# Nanobody mutations against an archaeal acylphosphatase

The target is an archaeal acylphosphatase.

Target sequence: MQCNVKLYGIVQGVGFRERTRRMAKSLNLKGWVKNMKDGSVEAMIQGDPDSVEKLIQYCTSEIPNALVTDVKKRYVVEEEFDNFKIIK

Starting nanobody, numbered sequentially along the chain: QVQLVESGGGLVQAGGSLRLSCAASGSSNIIDKAGWYRQAPGKERELVAAILGPDGTTYYADSVKGRFTISRDNAKNTVYLQMNSLKPEDTAVYYCAALLPGFFRVYWGQGTQVTVSS

Backbone model:
């Protein structure tokens, strides 16, 4: 399964991308996470469907000092990923 | 189920003060994180202030720093926005957003109108 996720709120400057990457690796997920110019965070998440959902829930509600107020999900065709990266 | 009810809005003269309340009901869990947003006519909803966790870390938009204070009363499961030195540009509908433990999205209130006259 592969899901593109856009997360809005207080999501930049709070360690969001690194916490997302660490949780993604613990769940054996591939893809990337990136800060966007509009202040949102975008992630591409590939892996086991239950693990993808767990990562989305973690990002939405469990990252310290973040407040996610809107989440937009789009399920997409799988690409080739070998790790989970932070994109700058 | 979970409901957020805002109150405390109204009409006030510039330089005045208002205190907004956002009370959570329909859950035994205490609000984890909360924010106040506002939307003026023809503008997008903007974040004003937030309480970001149990350690009391707060956020304020630059336009309200030093004038607005966010706080909470866990016994009442309520979040407050104290608004001092109000300006006409603070006129908007103010919305509460709150995250409760065990829920995977924020809940939004219905909004309360704040009008600041010059």
């Amino acid at each position: 399964m592969q899901c593109n996720v856009k997360l809005y709120g207080i999501v930049q400057g709070v360690g969001f991308r690194e916490r997302t990457r660490r949780m993604a690796k613990s769940l054996n997920l591939k893809g990337w996470v990136k800060n966007m110019k509009d202040g949102s965070v975008e992630a591409m998440i590939q892996g086991d469907p239950d693990s993808v959902e767990k990562l989305i829930q973690y990002c939405t509600s469990e990252i310290p000092n973040a407040l996610v107020t809107d989440v937009k999900k789009r399920y997409v065709v799988e690409e080739e990923f070998d790790n989970f990266k932070i994109i700058k | 189920q979970v409901q957020l009810v805002e109150s405390g809005g109204g009409l006030v003269q510039a330089g005045g003060s208002l205190r907004l309340s956002c009370a959570a009901s329909g859950s035994s869990n205490i609000i984890d994180k909360a924010g106040w947003y506002r939307q003026a006519p023809g503008k997008e909803r903007e974040l004003v202030a937030a309480i970001l966790g149990p350690d009391g870390t707060t956020y304020y938009a630059d336009s309200v720093k030093g004038r607005f204070t966010i706080s909470r009363d866990n016994a009442k499961n309520t979040v407050y926005l104290q608004m001092n030195s109000l300006k006409p540009e603070d006129t908007a509908v103010y919305y509460c957003a709150a995250l409760l433990p065990g829920f995977f999205r924020v809940y939004w209130g219905q909004g309360t109108q704040v009008t600041v006259s010059s």

All structures and binding outcomes here are computational predictions, and none has been measured.

## Glycine 35 to alanine

What happens when nanobody glycine 35, in CDR1, becomes alanine?

Prediction: The mutant ranks better and becomes the parent sequence. Both glycine and alanine only graze target Leu67, and nanobody Lys33 stops packing against target Ala66, so the contacts do not explain the gain. Alanine restricts backbone motion more than glycine does and may steady this part of the binder.

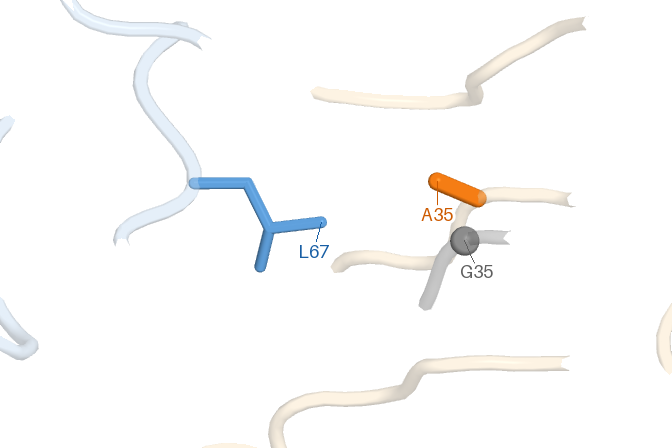
Glycine 35 to alanine near target Leu67, with the old side chain gray, the new one orange and target residues blue. Each close-up shows one of several predicted models, with close polar atoms joined by dashes; the discussion ignores those that don't recur across predictions.

## Leucine 52 to alanine

How does changing leucine 52 to alanine in CDR2 affect the design?

Prediction: It ranks far worse, and the parent sequence stays. Leu52 packs against Ile10 and Asn65 in the target's loops, whereas the alanine mutant has no reliable predicted pose. A methyl group probably cannot fill the space that leucine occupies between these residues.

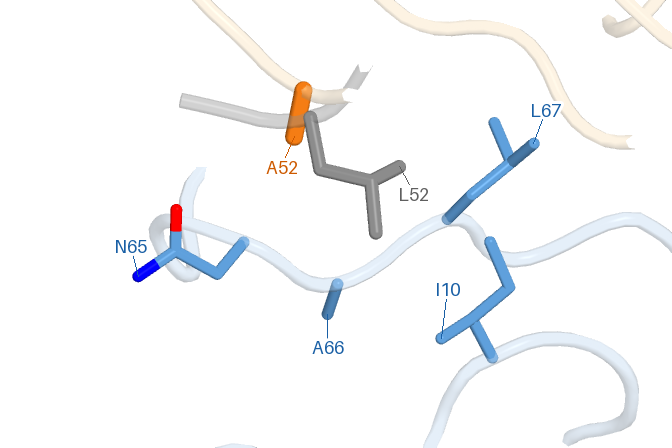
Leucine 52 to alanine, with target Ile10, Asn65, Ala66 and Leu67.

## Phenylalanine 103 to glutamate and phenylalanine 104 to arginine

What follows when CDR3 takes phenylalanine 103 to glutamate and phenylalanine 104 to arginine together?

Prediction: This mutant ranks better, and both mutations are carried forward. Position 103 only brushes target Ser61, before and after. Phe104 simply packs against Gln57 on the target's helix, while Arg104 keeps that packing and hydrogen bonds to Gln57 through its backbone and side chain. Polar groups plausibly suit the glutamine amide, but neither mutation can be credited alone.

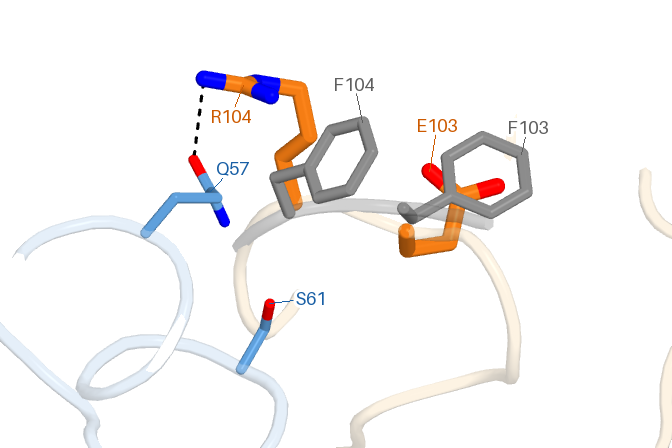
Phenylalanine 103 to glutamate and phenylalanine 104 to arginine, with target Gln57 and Ser61.

## Lysine 33 to threonine

What is the effect of lysine 33 to threonine in CDR1?

Prediction: The result ranks far worse and is set aside. Lys33 hydrogen bonds to the backbone of target Ile63 and Ala66 and packs against Leu67. Thr33 makes no lasting contact, and the nanobody adopts a different pose. Threonine is polar, but it probably lacks the reach to deliver a donor to the carbonyls of this loop.

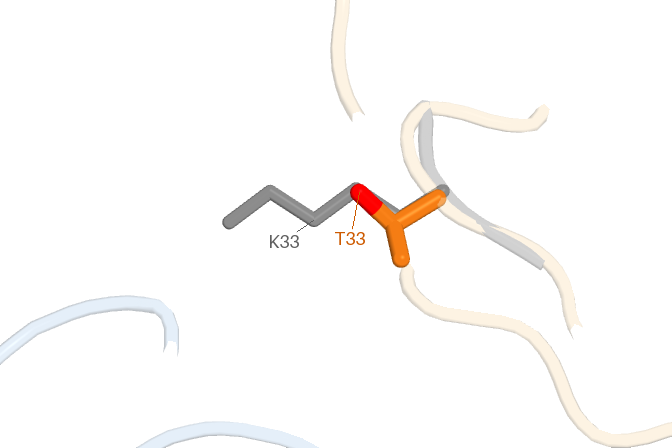
Lysine 33 to threonine, with the old binder overlaid on the new pose and no target residue close enough to draw.

## Arginine 104 to tyrosine

How does the nanobody fare with arginine 104 to tyrosine in CDR3?

Prediction: It ranks worse, so Arg104 remains. Tyrosine still packs against target Gln57, but the backbone and side-chain hydrogen bonds are gone. Packing alone seems to be worth less here, and the rigid ring may fit the polar helix surface less well than a flexible, charged chain.

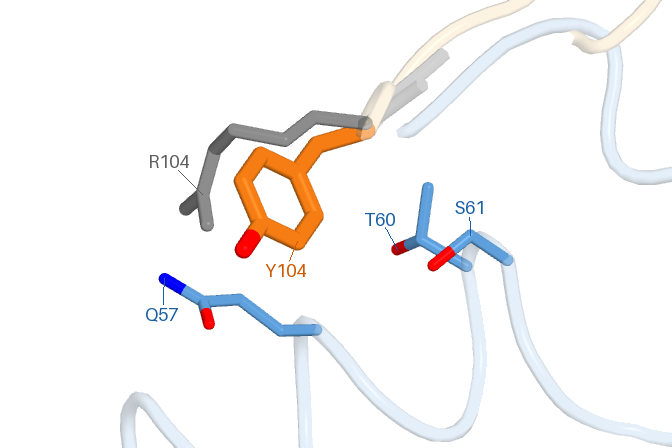
Arginine 104 to tyrosine, with target Gln57, Thr60 and Ser61.

## Leucine 99 to glycine

Where does leucine 99 to glycine, in CDR3, leave the design?

Prediction: The mutant ranks far worse than the parent sequence and is dropped. Leu99 packs against target Ser61, while glycine only skims target Leu67. Nanobody Lys33 regains its packing on target Ala66, but Arg104 loses its backbone hydrogen bond to target Gln57. Removing the leucine side chain probably leaves a gap and loosens CDR3, disturbing a contact farther along the loop.

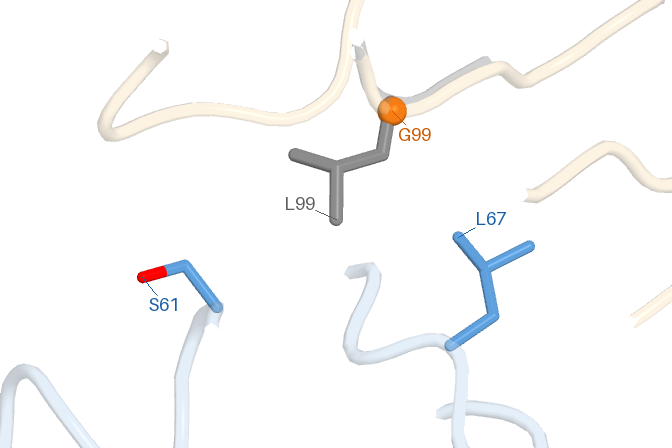
Leucine 99 to glycine, with target Ser61 and Leu67.

## Proline 101 to arginine

What does proline 101 to arginine do in CDR3?

Prediction: This mutant ranks better and takes over as the parent sequence. Neither residue touches the target consistently, so direct contacts offer no explanation. Replacing proline frees the backbone and the arginine adds positive charge, either of which might help indirectly.

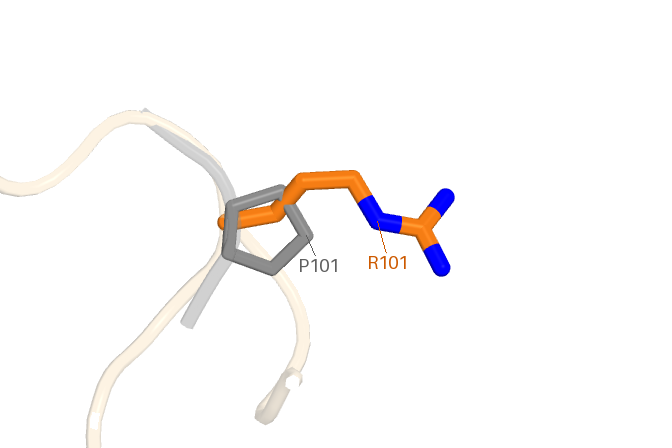
Proline 101 to arginine, with no target residue close enough to draw.

## Alanine 50 to tryptophan

What comes of changing alanine 50 to tryptophan in CDR2?

Prediction: The design ranks far worse, and Ala50 is kept. Alanine lies in slight contact with target Ile10, and with tryptophan no dependable pose emerges. The large indole ring may crowd the target or neighboring binder residues. A light contact need not mean that there is room to fill.

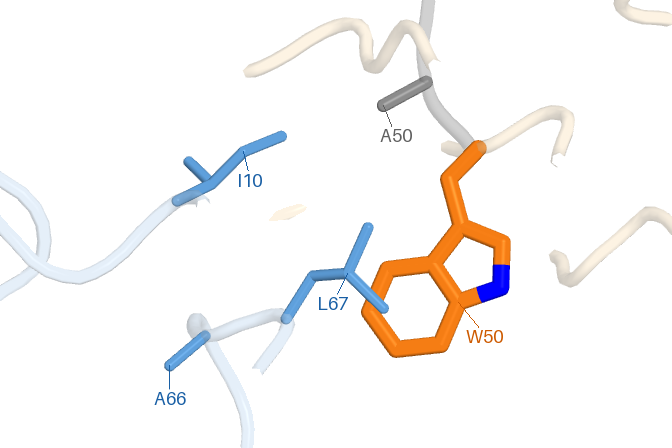
Alanine 50 to tryptophan, with target Ile10, Ala66 and Leu67.

## Arginine 104 to lysine

How does arginine 104 to lysine compare with the parent sequence?

Prediction: The two rank about the same, and arginine stays. Lys104 loses the side-chain hydrogen bond to target Gln57 but keeps the packing and the bond from its own backbone. The side-chain bond therefore looks dispensable. Set beside tyrosine, this suggests that what matters is the backbone bond, a long positive side chain, or both.

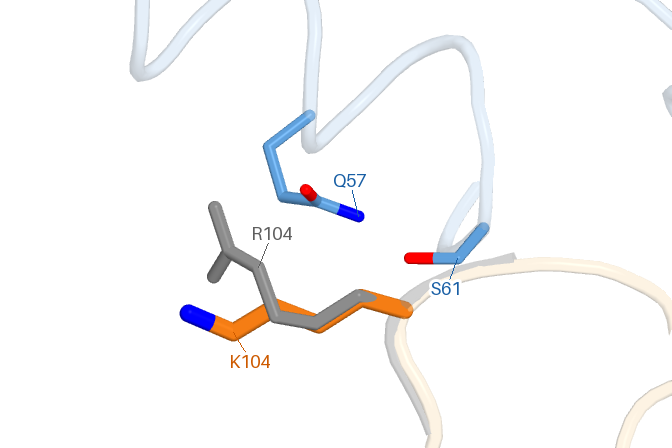
Arginine 104 to lysine, with target Gln57 and Ser61.

## Threonine 57 to valine

What happens with threonine 57 to valine in the nanobody's CDR2?

Prediction: The ranking is essentially unchanged, and the mutation is not carried forward. Both residues make only glancing contact with target Asn65. Valine has nearly the shape of threonine, with a methyl in place of the hydroxyl, so that hydroxyl appears to contribute little.

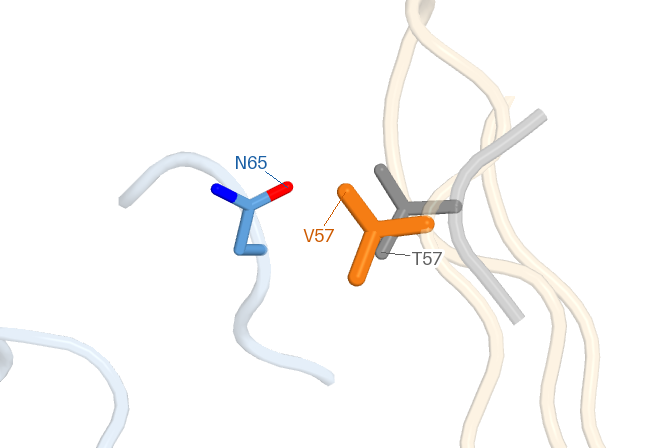
Threonine 57 to valine, with target Asn65.

## Alanine 50 to glutamine

How does CDR2 respond to alanine 50 to glutamine?

Prediction: This mutant ranks far worse and is discarded. In place of alanine's light touch on target Ile10, there is no trustworthy pose. Glutamine is flexible and polar, while tryptophan is rigid and largely nonpolar, yet they fare alike. Both are larger than alanine, which points to limited space as the likely cause.

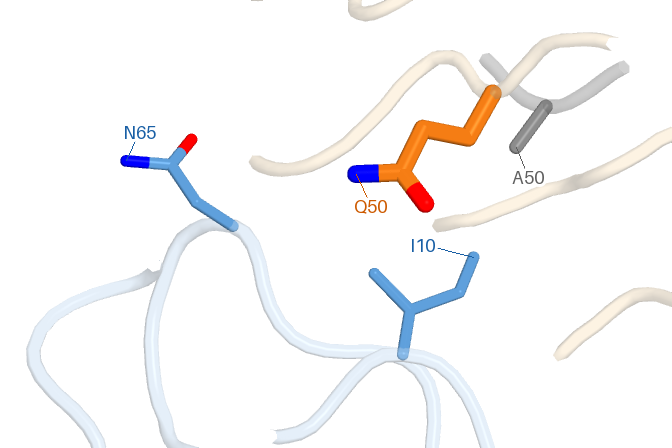
Alanine 50 to glutamine, with target Ile10 and Asn65.

## Alanine 34 to tyrosine

What results from alanine 34 to tyrosine in CDR1?

Prediction: The mutant ranks far worse, leaving the parent sequence in place. Ala34 just grazes target Leu67, and the tyrosine version cannot be placed on the target with confidence. The ring may disrupt the nanobody's own packing or displace the adjacent Lys33, though the contacts cannot settle this.

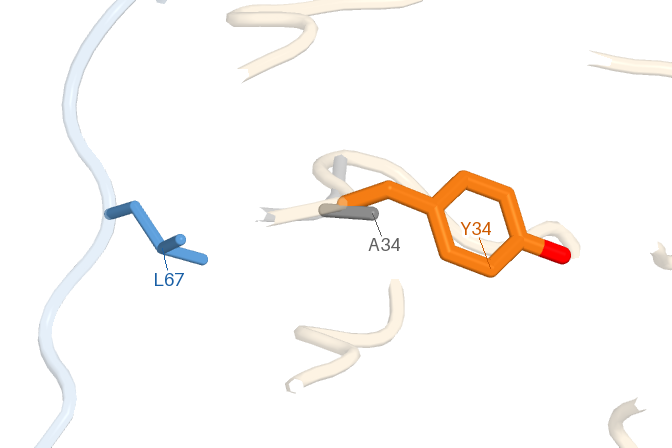
Alanine 34 to tyrosine near target Leu67, with the mutant overlaid on the earlier design's pose.

## Valine 106 to alanine

How does valine 106 to alanine in CDR3 change the ranking?

Prediction: The design ranks better, and Ala106 joins the parent sequence. Val106 packs against target Leu67 and Thr69, whereas alanine only brushes Leu67, Val68 and Thr69. Nanobody Lys33 also stops packing against Leu67. Lighter contact does not itself explain the gain, but a smaller side chain may let the binder settle more easily against the target's strand.

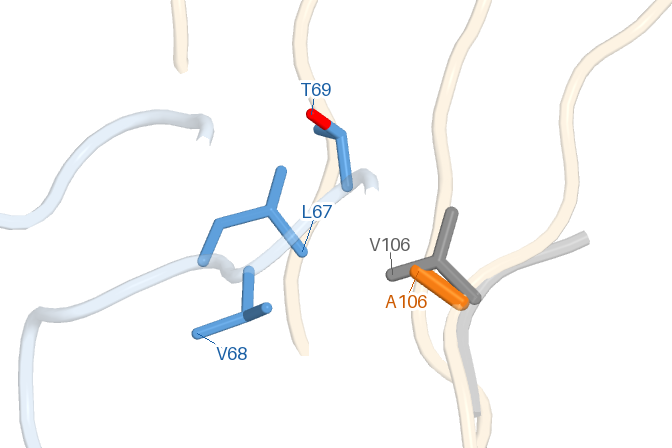
Valine 106 to alanine, with target Leu67, Val68 and Thr69.

## Leucine 99 to arginine

What is the outcome of leucine 99 to arginine in CDR3?

Prediction: It ranks worse, so leucine is retained. Arg99 packs against target Ser61, as leucine does, and adds a hydrogen bond to that residue's backbone. The new bond may not repay the cost of partly burying a charge. Together with the glycine result, this suggests that the position prefers nonpolar bulk.

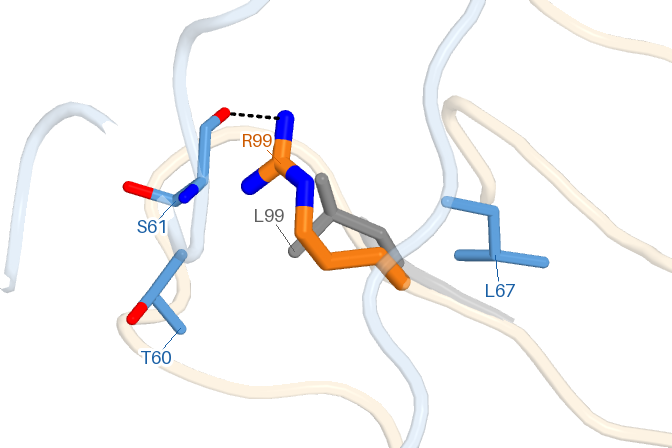
Leucine 99 to arginine, with target Thr60, Ser61 and Leu67.

## Lysine 33 to leucine

How does the design fare with lysine 33 to leucine in CDR1?

Prediction: The mutant ranks far worse and is not kept. The hydrogen bonds to the backbone of target Ile63 and Ala66 disappear, and Leu33 packs against target Ile10 in a changed pose. Neither threonine nor leucine holds the original arrangement, so lysine's combination of length and a charged donor probably anchors it.

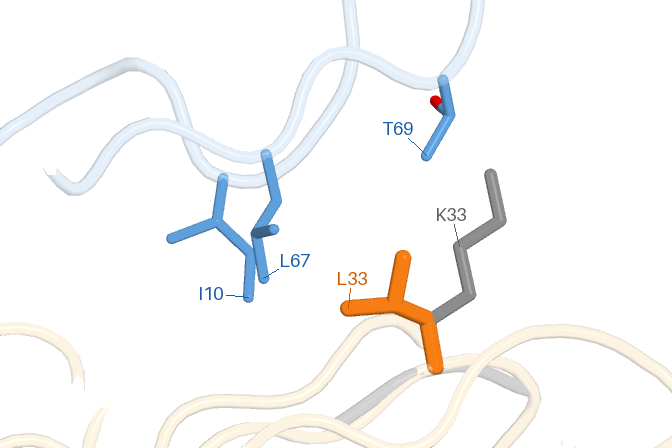
Lysine 33 to leucine, with target Ile10, Leu67 and Thr69 and the old binder overlaid on the new pose.

## Alanine 97 to serine

What does alanine 97 to serine do at the base of CDR3?

Prediction: The mutant ranks level with the parent sequence, which is retained. Either residue lightly touches target Leu67 and Thr69. The added hydroxyl appears to fit, but it forms no hydrogen bond with the target.

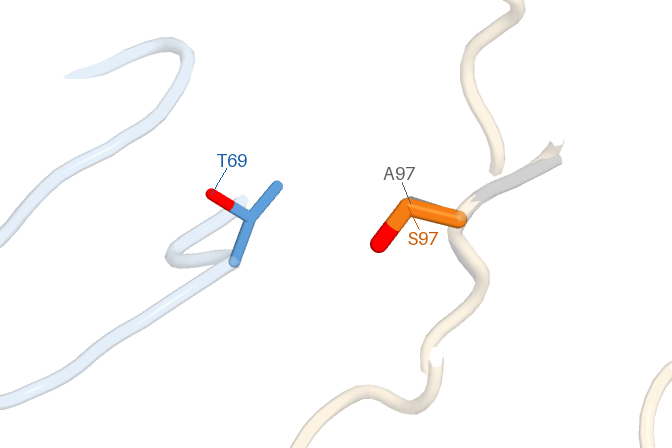
Alanine 97 to serine, with target Thr69.

## The resulting design

The best design overall carries glycine 35 to alanine, proline 101 to arginine, phenylalanine 103 to glutamate, phenylalanine 104 to arginine and valine 106 to alanine. It ranks far better than the starting nanobody, and its interface is predicted with confidence.

Final sequence: QVQLVESGGGLVQAGGSLRLSCAASGSSNIIDKAAWYRQAPGKERELVAAILGPDGTTYYADSVKGRFTISRDNAKNTVYLQMNSLKPEDTAVYYCAALLRGERRAYWGQGTQVTVSS

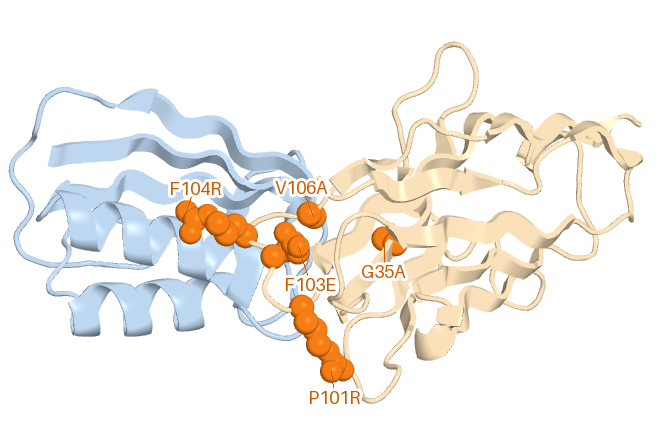
The whole final complex, with the target pale blue, the nanobody pale orange and side chains that differ from the start as orange spheres.

## What the predictions favor on this target

At the target's loops, the predictions favor nanobody Lys33 reaching the backbone of Ile63 and Ala66, and Leu52 packing against Ile10 and Asn65. At the helix, they favor nonpolar Leu99 against Ser61, and arginine or lysine at 104 with a backbone hydrogen bond to Gln57.

The framework completes the modelled interface. Leu47 packs against target Ile10, Tyr37 and Trp108 pack against target Thr69, and Trp108 hydrogen bonds to the Thr69 backbone and to Asp70. These framework positions are never mutated, so their preferences are untested.

Elsewhere in the nanobody, the predictions favor alanine at 34, 35, 50 and 106 and arginine over proline at 101, and they tolerate valine at 57 and serine at 97. They argue against adding bulk at 34 or 50, shrinking Leu52 or Leu99, placing arginine at 99 or tyrosine at 104, and giving up the long, charged side chain of Lys33.